A tyrosine in a loop stands out at this site, flanked by a helical surface bearing phenylalanine, methionine and leucine and by a stretch of exposed strand. The target is a DUF4864 domain-containing protein from Rhodobacterales, and the sequence may cover just one domain.

Target: MPATRPTRPARRRRDRLRPGLRLAAALALALAPAAPFPAAQAQEAGQGADLRAAIEGQLEAFLAGDVEAAWGFASPDIQGLFGSPENFGRMVRQGYPMVWAPAEWRFGELAPETTPGGPRLRQSVILRDASGALWIADYCMMPMEGGWRIDGVTLRKPESTGV

Starting 72-residue minibinder: EEEEVPPEVEEEIKNNPLLKELGLRVVGPIRQSKKVGDIYYFLAFLEDKDGNIFLARFRYDEKTKKLTFRRI

Predicted starting complex, target first:
Amino acid sequence: MPATRPTRPARRRRDRLRPGLRLAAALALALAPAAPFPAAQAQEAGQGADLRAAIEGQLEAFLAGDVEAAWGFASPDIQGLFGSPENFGRMVRQGYPMVWAPAEWRFGELAPETTPGGPRLRQSVILRDASGALWIADYCMMPMEGGWRIDGVTLRKPESTGV
Amino acid sequence: EEEEVPPEVEEEIKNNPLLKELGLRVVGPIRQSKKVGDIYYFLAFLEDKDGNIFLARFRYDEKTKKLTFRRI
Repeated sequence: MPATRPTRPARRRRDRLRPGLRLAAALALALAPAAPFPAAQAQEAGQGADLRAAIEGQLEAFLAGDVEAAWGFASPDIQGLFGSPENFGRMVRQGYPMVWAPAEWRFGELAPETTPGGPRLRQSVILRDASGALWIADYCMMPMEGGWRIDGVTLRKPESTGV
Repeated sequence: EEEEVPPEVEEEIKNNPLLKELGLRVVGPIRQSKKVGDIYYFLAFLEDKDGNIFLARFRYDEKTKKLTFRRI
């Protein structure tokens, strides 16, 4: 038996196939249809489209200068922190100019995130700012009756190979 | 009760040893969300040494000069 290698790390419950065989061709099998990937992807794809629409709605509202509309996409907790749409818009414009006026964006990874306030989904967004620089914005998305709301945004630089 | 943070308090926050010790600096505006007695509660963006930026909610005790914060 195997032997060996103490690494069956995952919680794989696969028991036993005898003797020997699997091996090889793994490449396509393990990845493409692998239940873990396709099933999780399918579930998140349905939620992903809805929460991405909320993110795009806010970005488009900022580009249109419609701070009241952009405010409406924020979660109640975020609204409580900023106190008013006017303060929200001013803080975003001055502190997150790449969110206030992105030149372009595209969506990246979607992943679950556990917070003290409950489960969220984190959607990464690659933003290009007005100077052409790239940022990754991690949107913390909160499910609510009536749709998804934005519960926080953190900016980071893309992994650099040099810029 | 939302009002601008007085300039002298703003300077104490920007130069506070806690931020320097953690390698953080304030970028962008500081907005007071409210003041209760001698305690200022406000929002500001912080940048770390890697250039990542996040919003934080601060609590500053004007009498003791203690500053704490929580990233949002």

The tyrosine is the target's Y96. Each variant mutates the working design, meaning the best binder so far, and is compared with it. All structures and binding effects here are computed rather than measured, and they may be mistaken.

Q: Does L to F at position 43 strengthen the binder's hold on the target?

A: No, predicted binding gets much weaker. The leucine, on the binder's second strand, rests against the target's L81 and F82. With phenylalanine there is no reliable bound structure to inspect, but a rigid ring may not fit where the leucine does.

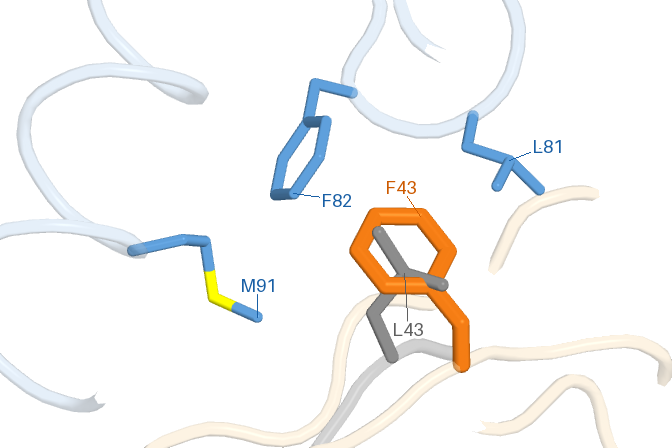
L to F at position 43 near the target's L81, F82 and M91, with the old side chain gray, the new one orange and target residues blue. These views use one predicted model apiece and draw its polar contacts as dashes; a bond that most other predictions lack is treated as absent in the text.

Q: Is it harmful or helpful to combine R to N at position 31, S to N at 33, I to V at 53 and L to M at 55?

A: Neither, by prediction, so the working design stays. The binder's new asparagines hydrogen-bond to the target's R90 and L81 backbone, and its M55 adds a backbone hydrogen bond to the target's Y96. The shorter valine, however, loses its own bond to Y96 and its contact with the target's W135. Gains and losses may cancel.

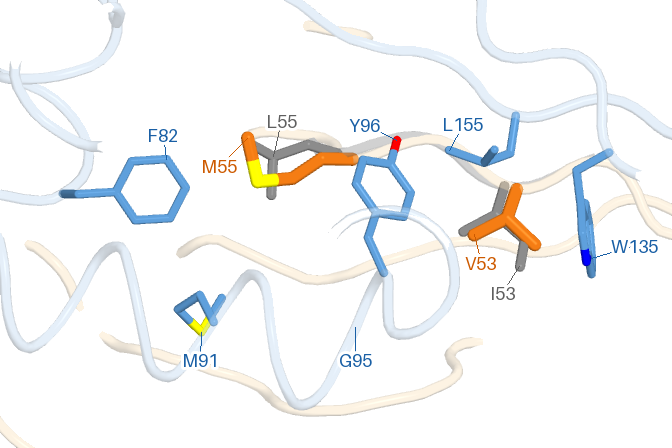
I to V at position 53 and L to M at 55, near the target's F82, Y96 and W135.

Q: How does a variant with E to K at position 2, L to W at 43, L to I at 55 and R to K at 57 stack up against the working design?

A: Behind it in predicted binding. The binder shifts on the target: its W43 leaves the target's L81 for M91 and Q94, and its I55 trades F82 for M91 and Y96. The binder's P29 loses its contacts, though a salt bridge forms between its R70 and the target's D77. The bulky tryptophan may force the move, but it is not tested alone.

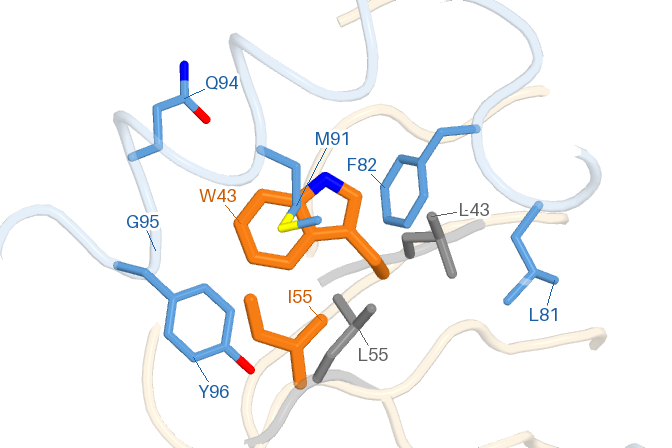
L to W at position 43 and L to I at 55, near the target's L81, F82, M91 and Y96.

Q: Does E to N at position 3 tighten the binder's grip?

A: Yes, it is predicted to, and this becomes the working design. The glutamate, in the binder's opening loop, has no lasting contact, whereas asparagine lies against the target's N87. The binder's R31 and Q32 backbone also gain hydrogen bonds to N87, and its E1 forms a salt bridge with the target's R90. The small neutral side chain may let this region settle against the helix.

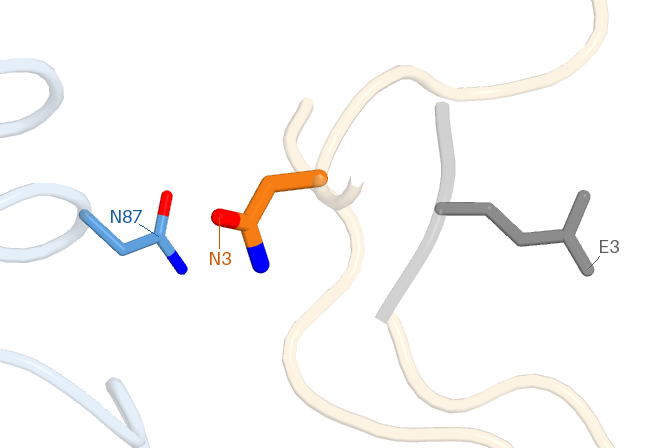
E to N at position 3, beside the target's N87.

Q: Are R to W at position 31, G to A at 51, L to M at 55 and R to M at 71 together harmful or helpful?

A: Very harmful, in the prediction. Tryptophan on the binder's first strand reaches the target's F82 but gives up arginine's hydrogen bond to N87. The contacts just gained by the binder's E1, N3 and Q32 vanish too. Positions 51 and 71 only graze the target, and no one mutation can be blamed.

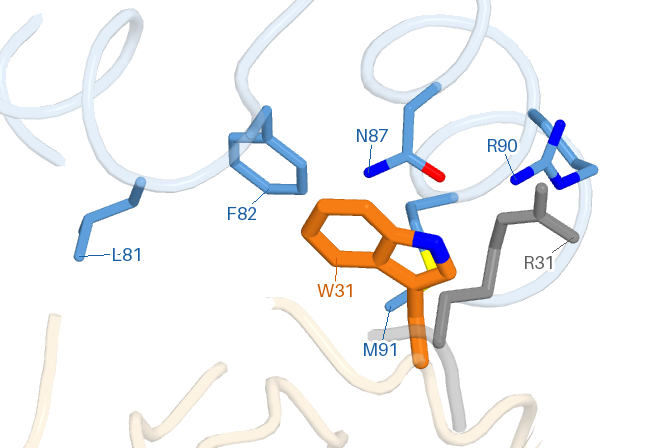
R to W at position 31, near the target's F82, N87, R90 and M91.

Q: How does E to D at position 1 compare with the working design?

A: It comes out ahead in computed binding and is carried forward. Both acids form a salt bridge with the target's R90, so the contacts do not explain the gain. The shorter aspartate may hold the bridge with less loss of flexibility.

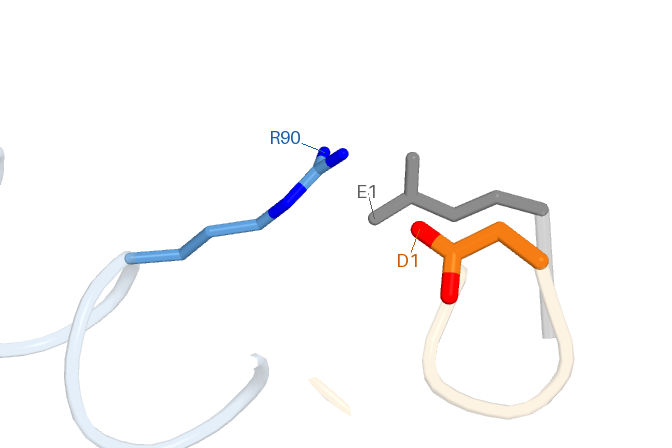
E to D at position 1, beside the target's R90.

Q: Does E to Q at position 47 strengthen binding?

A: No, predicted binding stays roughly where it was, and the mutation is not kept. This second-strand residue goes from no lasting contact to brushing the target's W135, while the binder's L43 picks up the target's M91. A charge so peripheral seems to matter little.

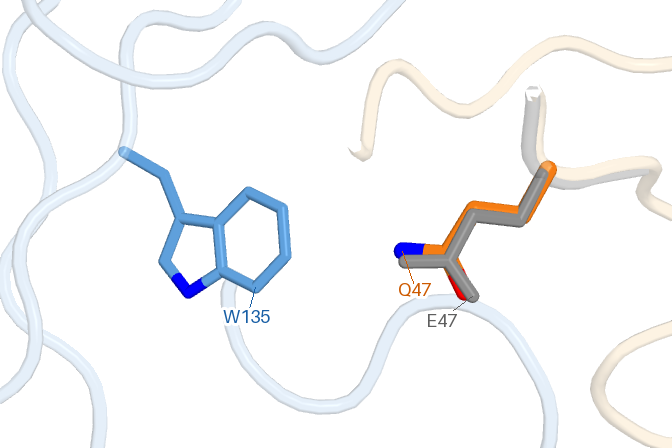
E to Q at position 47, near the target's W135.

Q: Is F to Y at position 45 harmful or helpful?

A: Neither, the prediction suggests, so phenylalanine stays. Both rings lie against the target's M91, G95 and Y96. Tyrosine adds a hydrogen bond to the M91 backbone, which may only repay the cost of taking its hydroxyl out of water.

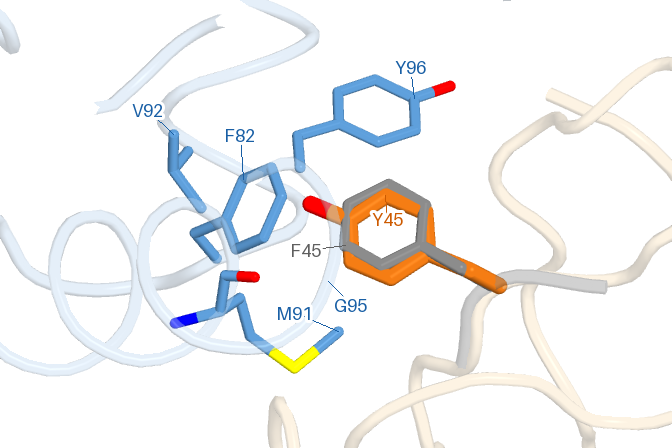
F to Y at position 45, near the target's M91, G95 and Y96.

Q: Where does a variant with D to E at position 1, N to I at 3, V to L at 9 and R to L at 31 stand against the working design?

A: Behind it in modelled binding. The binder's L31 gains nonpolar contact with the target's F82, but position 1 loses its salt bridge to R90 and position 3 lets go of N87. Position 9 stays off the interface. Undoing both earlier gains in the opening loop could outweigh anything L31 offers.

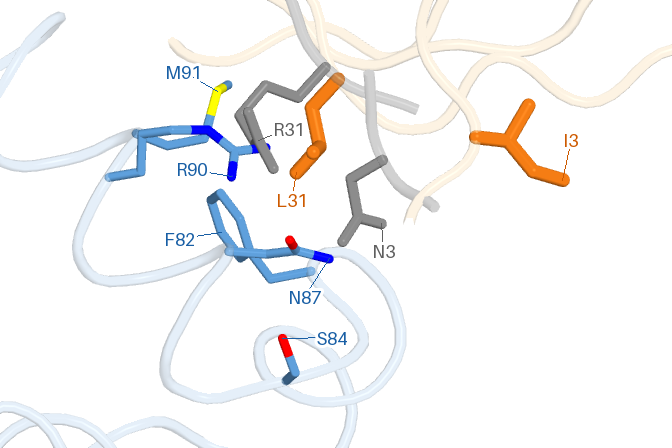
R to L at position 31 and N to I at 3, near the target's F82, N87, R90 and M91.

Q: Do P to M at position 29, L to N at 43, F to L at 45 and N to Q at 52 together strengthen the hold?

A: No, predicted binding falls sharply, and no trustworthy complex emerges. The binder's L43 and F45 normally cover the target's L81, F82, M91 and Y96. Making one polar and shrinking the other plausibly spoils that hydrophobic fit, though the four effects cannot be separated.

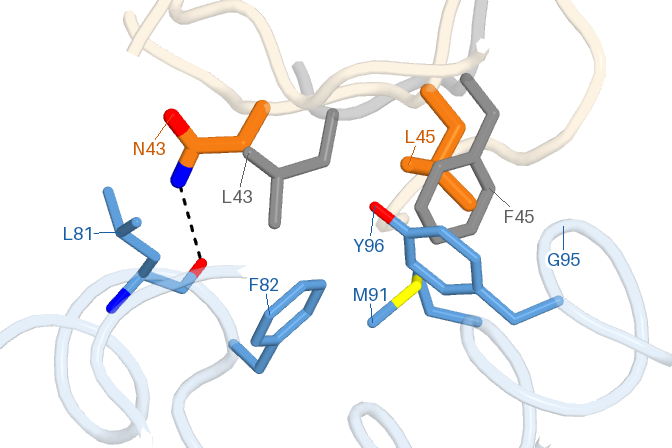
F to L at position 45 and L to N at 43, near the target's L81, F82, M91 and Y96.

Q: Is the set of Q to F at position 32, I to T at 53, L to K at 55 and R to T at 71 harmful or helpful?

A: Severely harmful, by prediction, with no dependable placement of the binder. On its third strand, I53 normally nestles against the target's Y96 and W135, and L55 against F82. A hydroxyl and a charge probably suit these aromatic neighbours poorly, although the other two mutations may contribute.

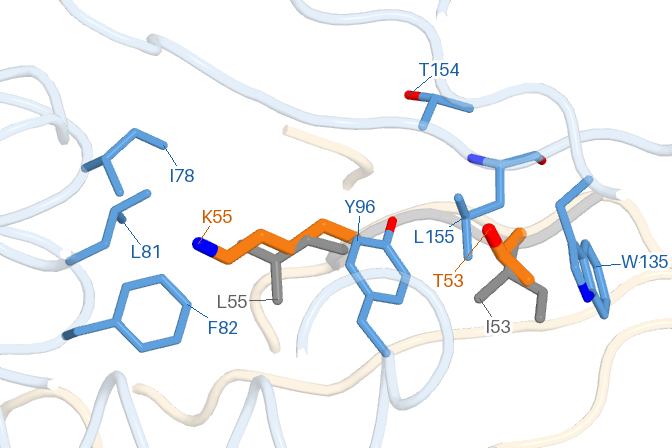
I to T at position 53 and L to K at 55, overlaid on the earlier design's pose near the target's F82, Y96 and W135.

Q: How does F to W at position 45 stack up against the working design?

A: Far behind it in predicted binding. Tryptophan keeps the target's M91, G95 and Y96 and even hydrogen-bonds to Y96. Yet the binder's Q32 and S33 lose their hydrogen bonds to the target's N87 and L81. Since tyrosine is tolerated, the double ring may be too wide for the binder to sit as before.

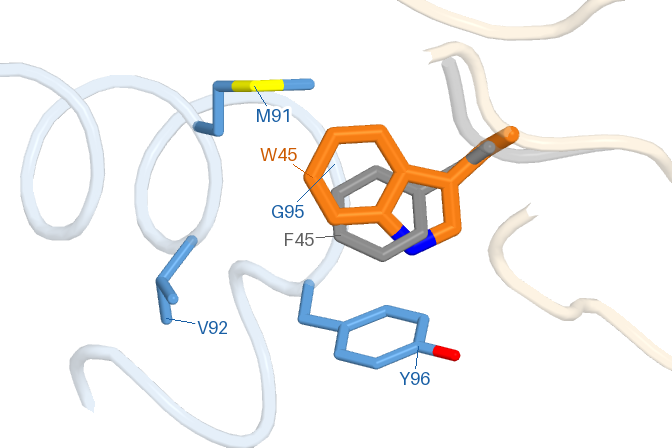
F to W at position 45, near the target's M91, G95 and Y96.

Q: Does G to R at position 28 make the binder hold on more firmly?

A: No, computed binding gets far weaker. The loop glycine hardly meets the target, whereas arginine hydrogen-bonds to the backbone of its Q94 and G95. But the binder's P29 comes off the target's M91 and Q94, and its N3 off N87. The loop may need glycine's small size or backbone freedom.

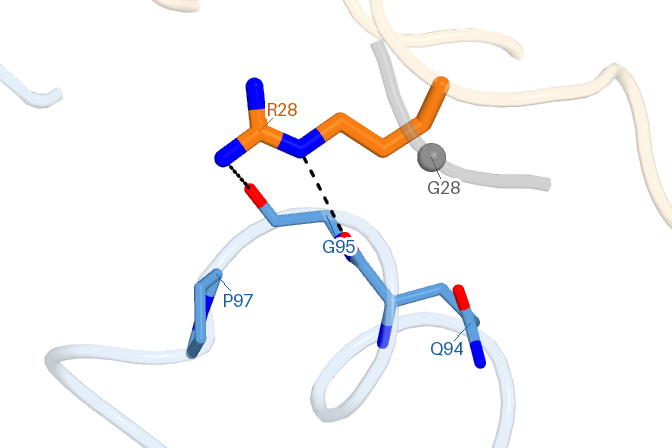
G to R at position 28, beside the target's Q94 and G95.

Q: Is N to T at position 3 harmful or helpful?

A: Strongly harmful, as modelled. Threonine fails to keep asparagine's contact with the target's N87, which the binder's E2 takes up instead, and the hydrogen bonds from the binder's Q32 and S33 disappear. Like isoleucine earlier, threonine branches next to the backbone, which may not suit this loop.

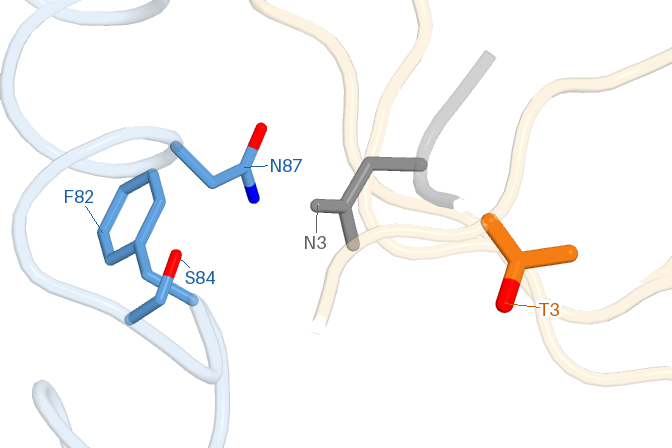
N to T at position 3, near the target's S84 and N87.

Q: How does R to N at position 31, on its own, compare with the working design?

A: Far behind it in expected binding. Asparagine removes a positive charge from beside the target's R90 and hydrogen-bonds to both N87 and R90. However, it no longer packs against those two, and the binder's N3, Q32 and S33 lose contacts. The same mutation belonged to a neutral variant earlier, so its cost seems to depend on the surrounding sequence.

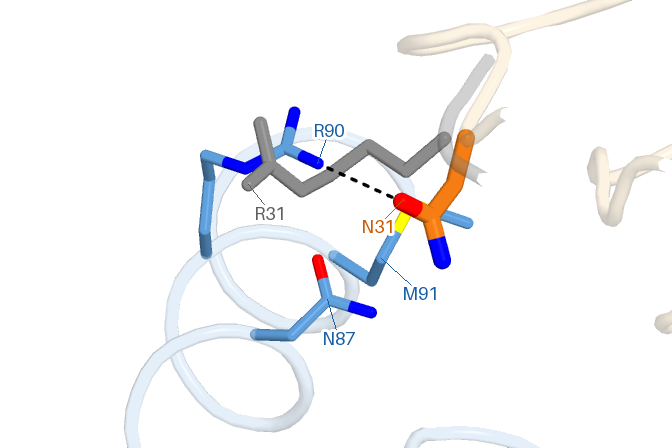
R to N at position 31, near the target's N87, R90 and M91.

Q: Do P to A at position 29, R to L at 31, S to T at 33 and E to Q at 47 together strengthen binding?

A: Yes, predicted binding improves, and all four enter the working design. The binder's L31 lies against the target's F82, N87 and M91, with no charge to repel R90. Unlike proline, A29 has a backbone NH, and its backbone now hydrogen-bonds to the target's Q94. The binder's N52 gains a bond to the target's K157 backbone, while its N3, Q32 and position 33 give up contacts.

No mutation can take sole credit. Q47 was neutral alone, and L31 also appeared in a weaker variant, one that changed the binder's D1 and N3.

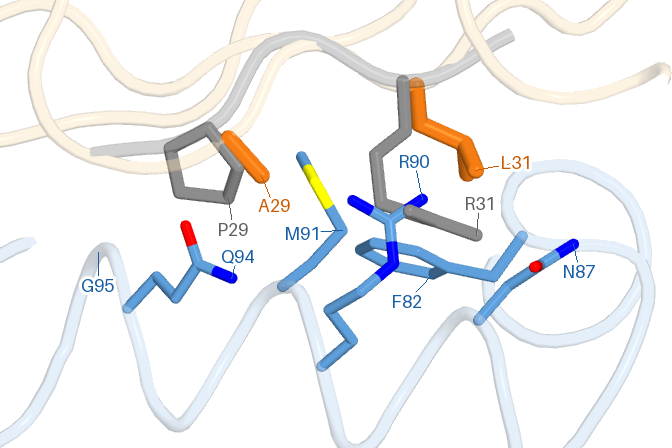
R to L at position 31 and P to A at 29, near the target's F82, N87, M91 and Q94.

Q: Are L to W at position 31, A to L at 44, G to L at 51 and I to Q at 53 harmful or helpful as a group?

A: Very harmful, according to the prediction. The binder's W31 loses the target's F82, and its Q53 gains a hydrogen bond to the G95 backbone but loses W135. Its L51 reaches the target's K157, while its N52 lets go of R156 and K157. Lost nonpolar packing is a plausible cause, though no mutation is isolated.

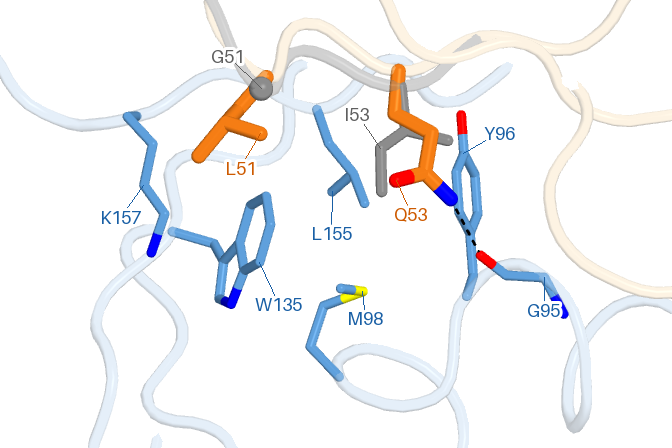
I to Q at position 53 and G to L at 51, near the target's G95, Y96, W135 and K157.

Q: How does N to V at position 52 measure up to the working design?

A: Roughly level in predicted binding, so asparagine stays. Valine still rests against the target's R156 but cannot hydrogen-bond through its side chain to K157, and the binder's R71 gains a bond to the target's T154. The K157 bond seems dispensable or easily offset.

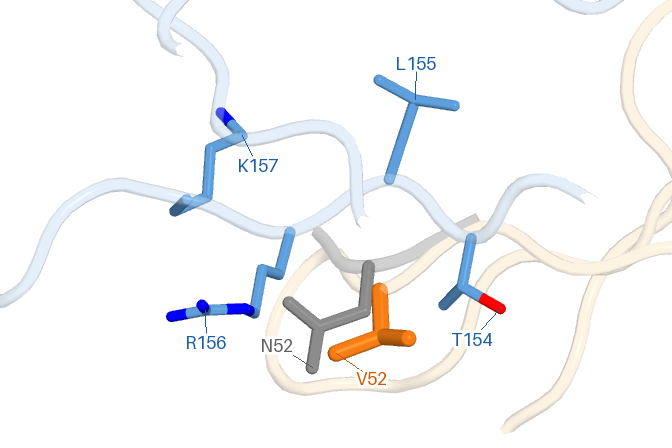
N to V at position 52, beside the target's R156 and K157.

The best design overall carries D1, N3, A29, L31, T33 and Q47. It is predicted to bind far better than the starting design, and its interface is modelled with confidence.

Final binder: DENEVPPEVEEEIKNNPLLKELGLRVVGAILQTKKVGDIYYFLAFLQDKDGNIFLARFRYDEKTKKLTFRRI

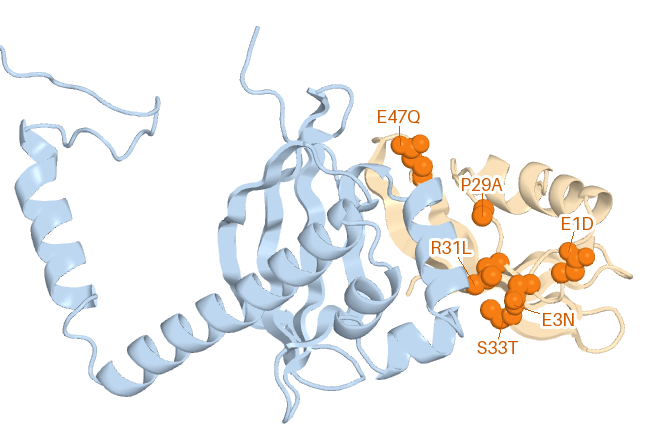
The whole final complex, with the target pale blue, the binder pale orange and side chains that differ from the start as orange spheres.

For this target, the predictions favor a binder sheet with closely fitted hydrophobic side chains. On the binder, that means leucine at 43 against the target's L81 and F82, phenylalanine or tyrosine at 45 against M91, G95 and Y96, and a nonpolar residue at 55 against F82. Isoleucine at 53 meets the target's Y96 and W135 while pairing its backbone with L155. Leucine at 31 and alanine at 29 are favored as part of a combination, covering the target's helical face from F82 to Q94.

At the binder's edges, the predictions favor aspartate at 1 and asparagine at 3, which helped when introduced near the target's R90 and N87, and keeping glycine at 28. Positions 47 and 52 look tolerant. The predictions argue against larger rings at 43 and 45 and, less certainly because these came in groups, against tryptophan at 31 and polar or charged residues at 43, 53 and 55. An extra hydrogen bond is not expected to help if it disturbs the fit around it.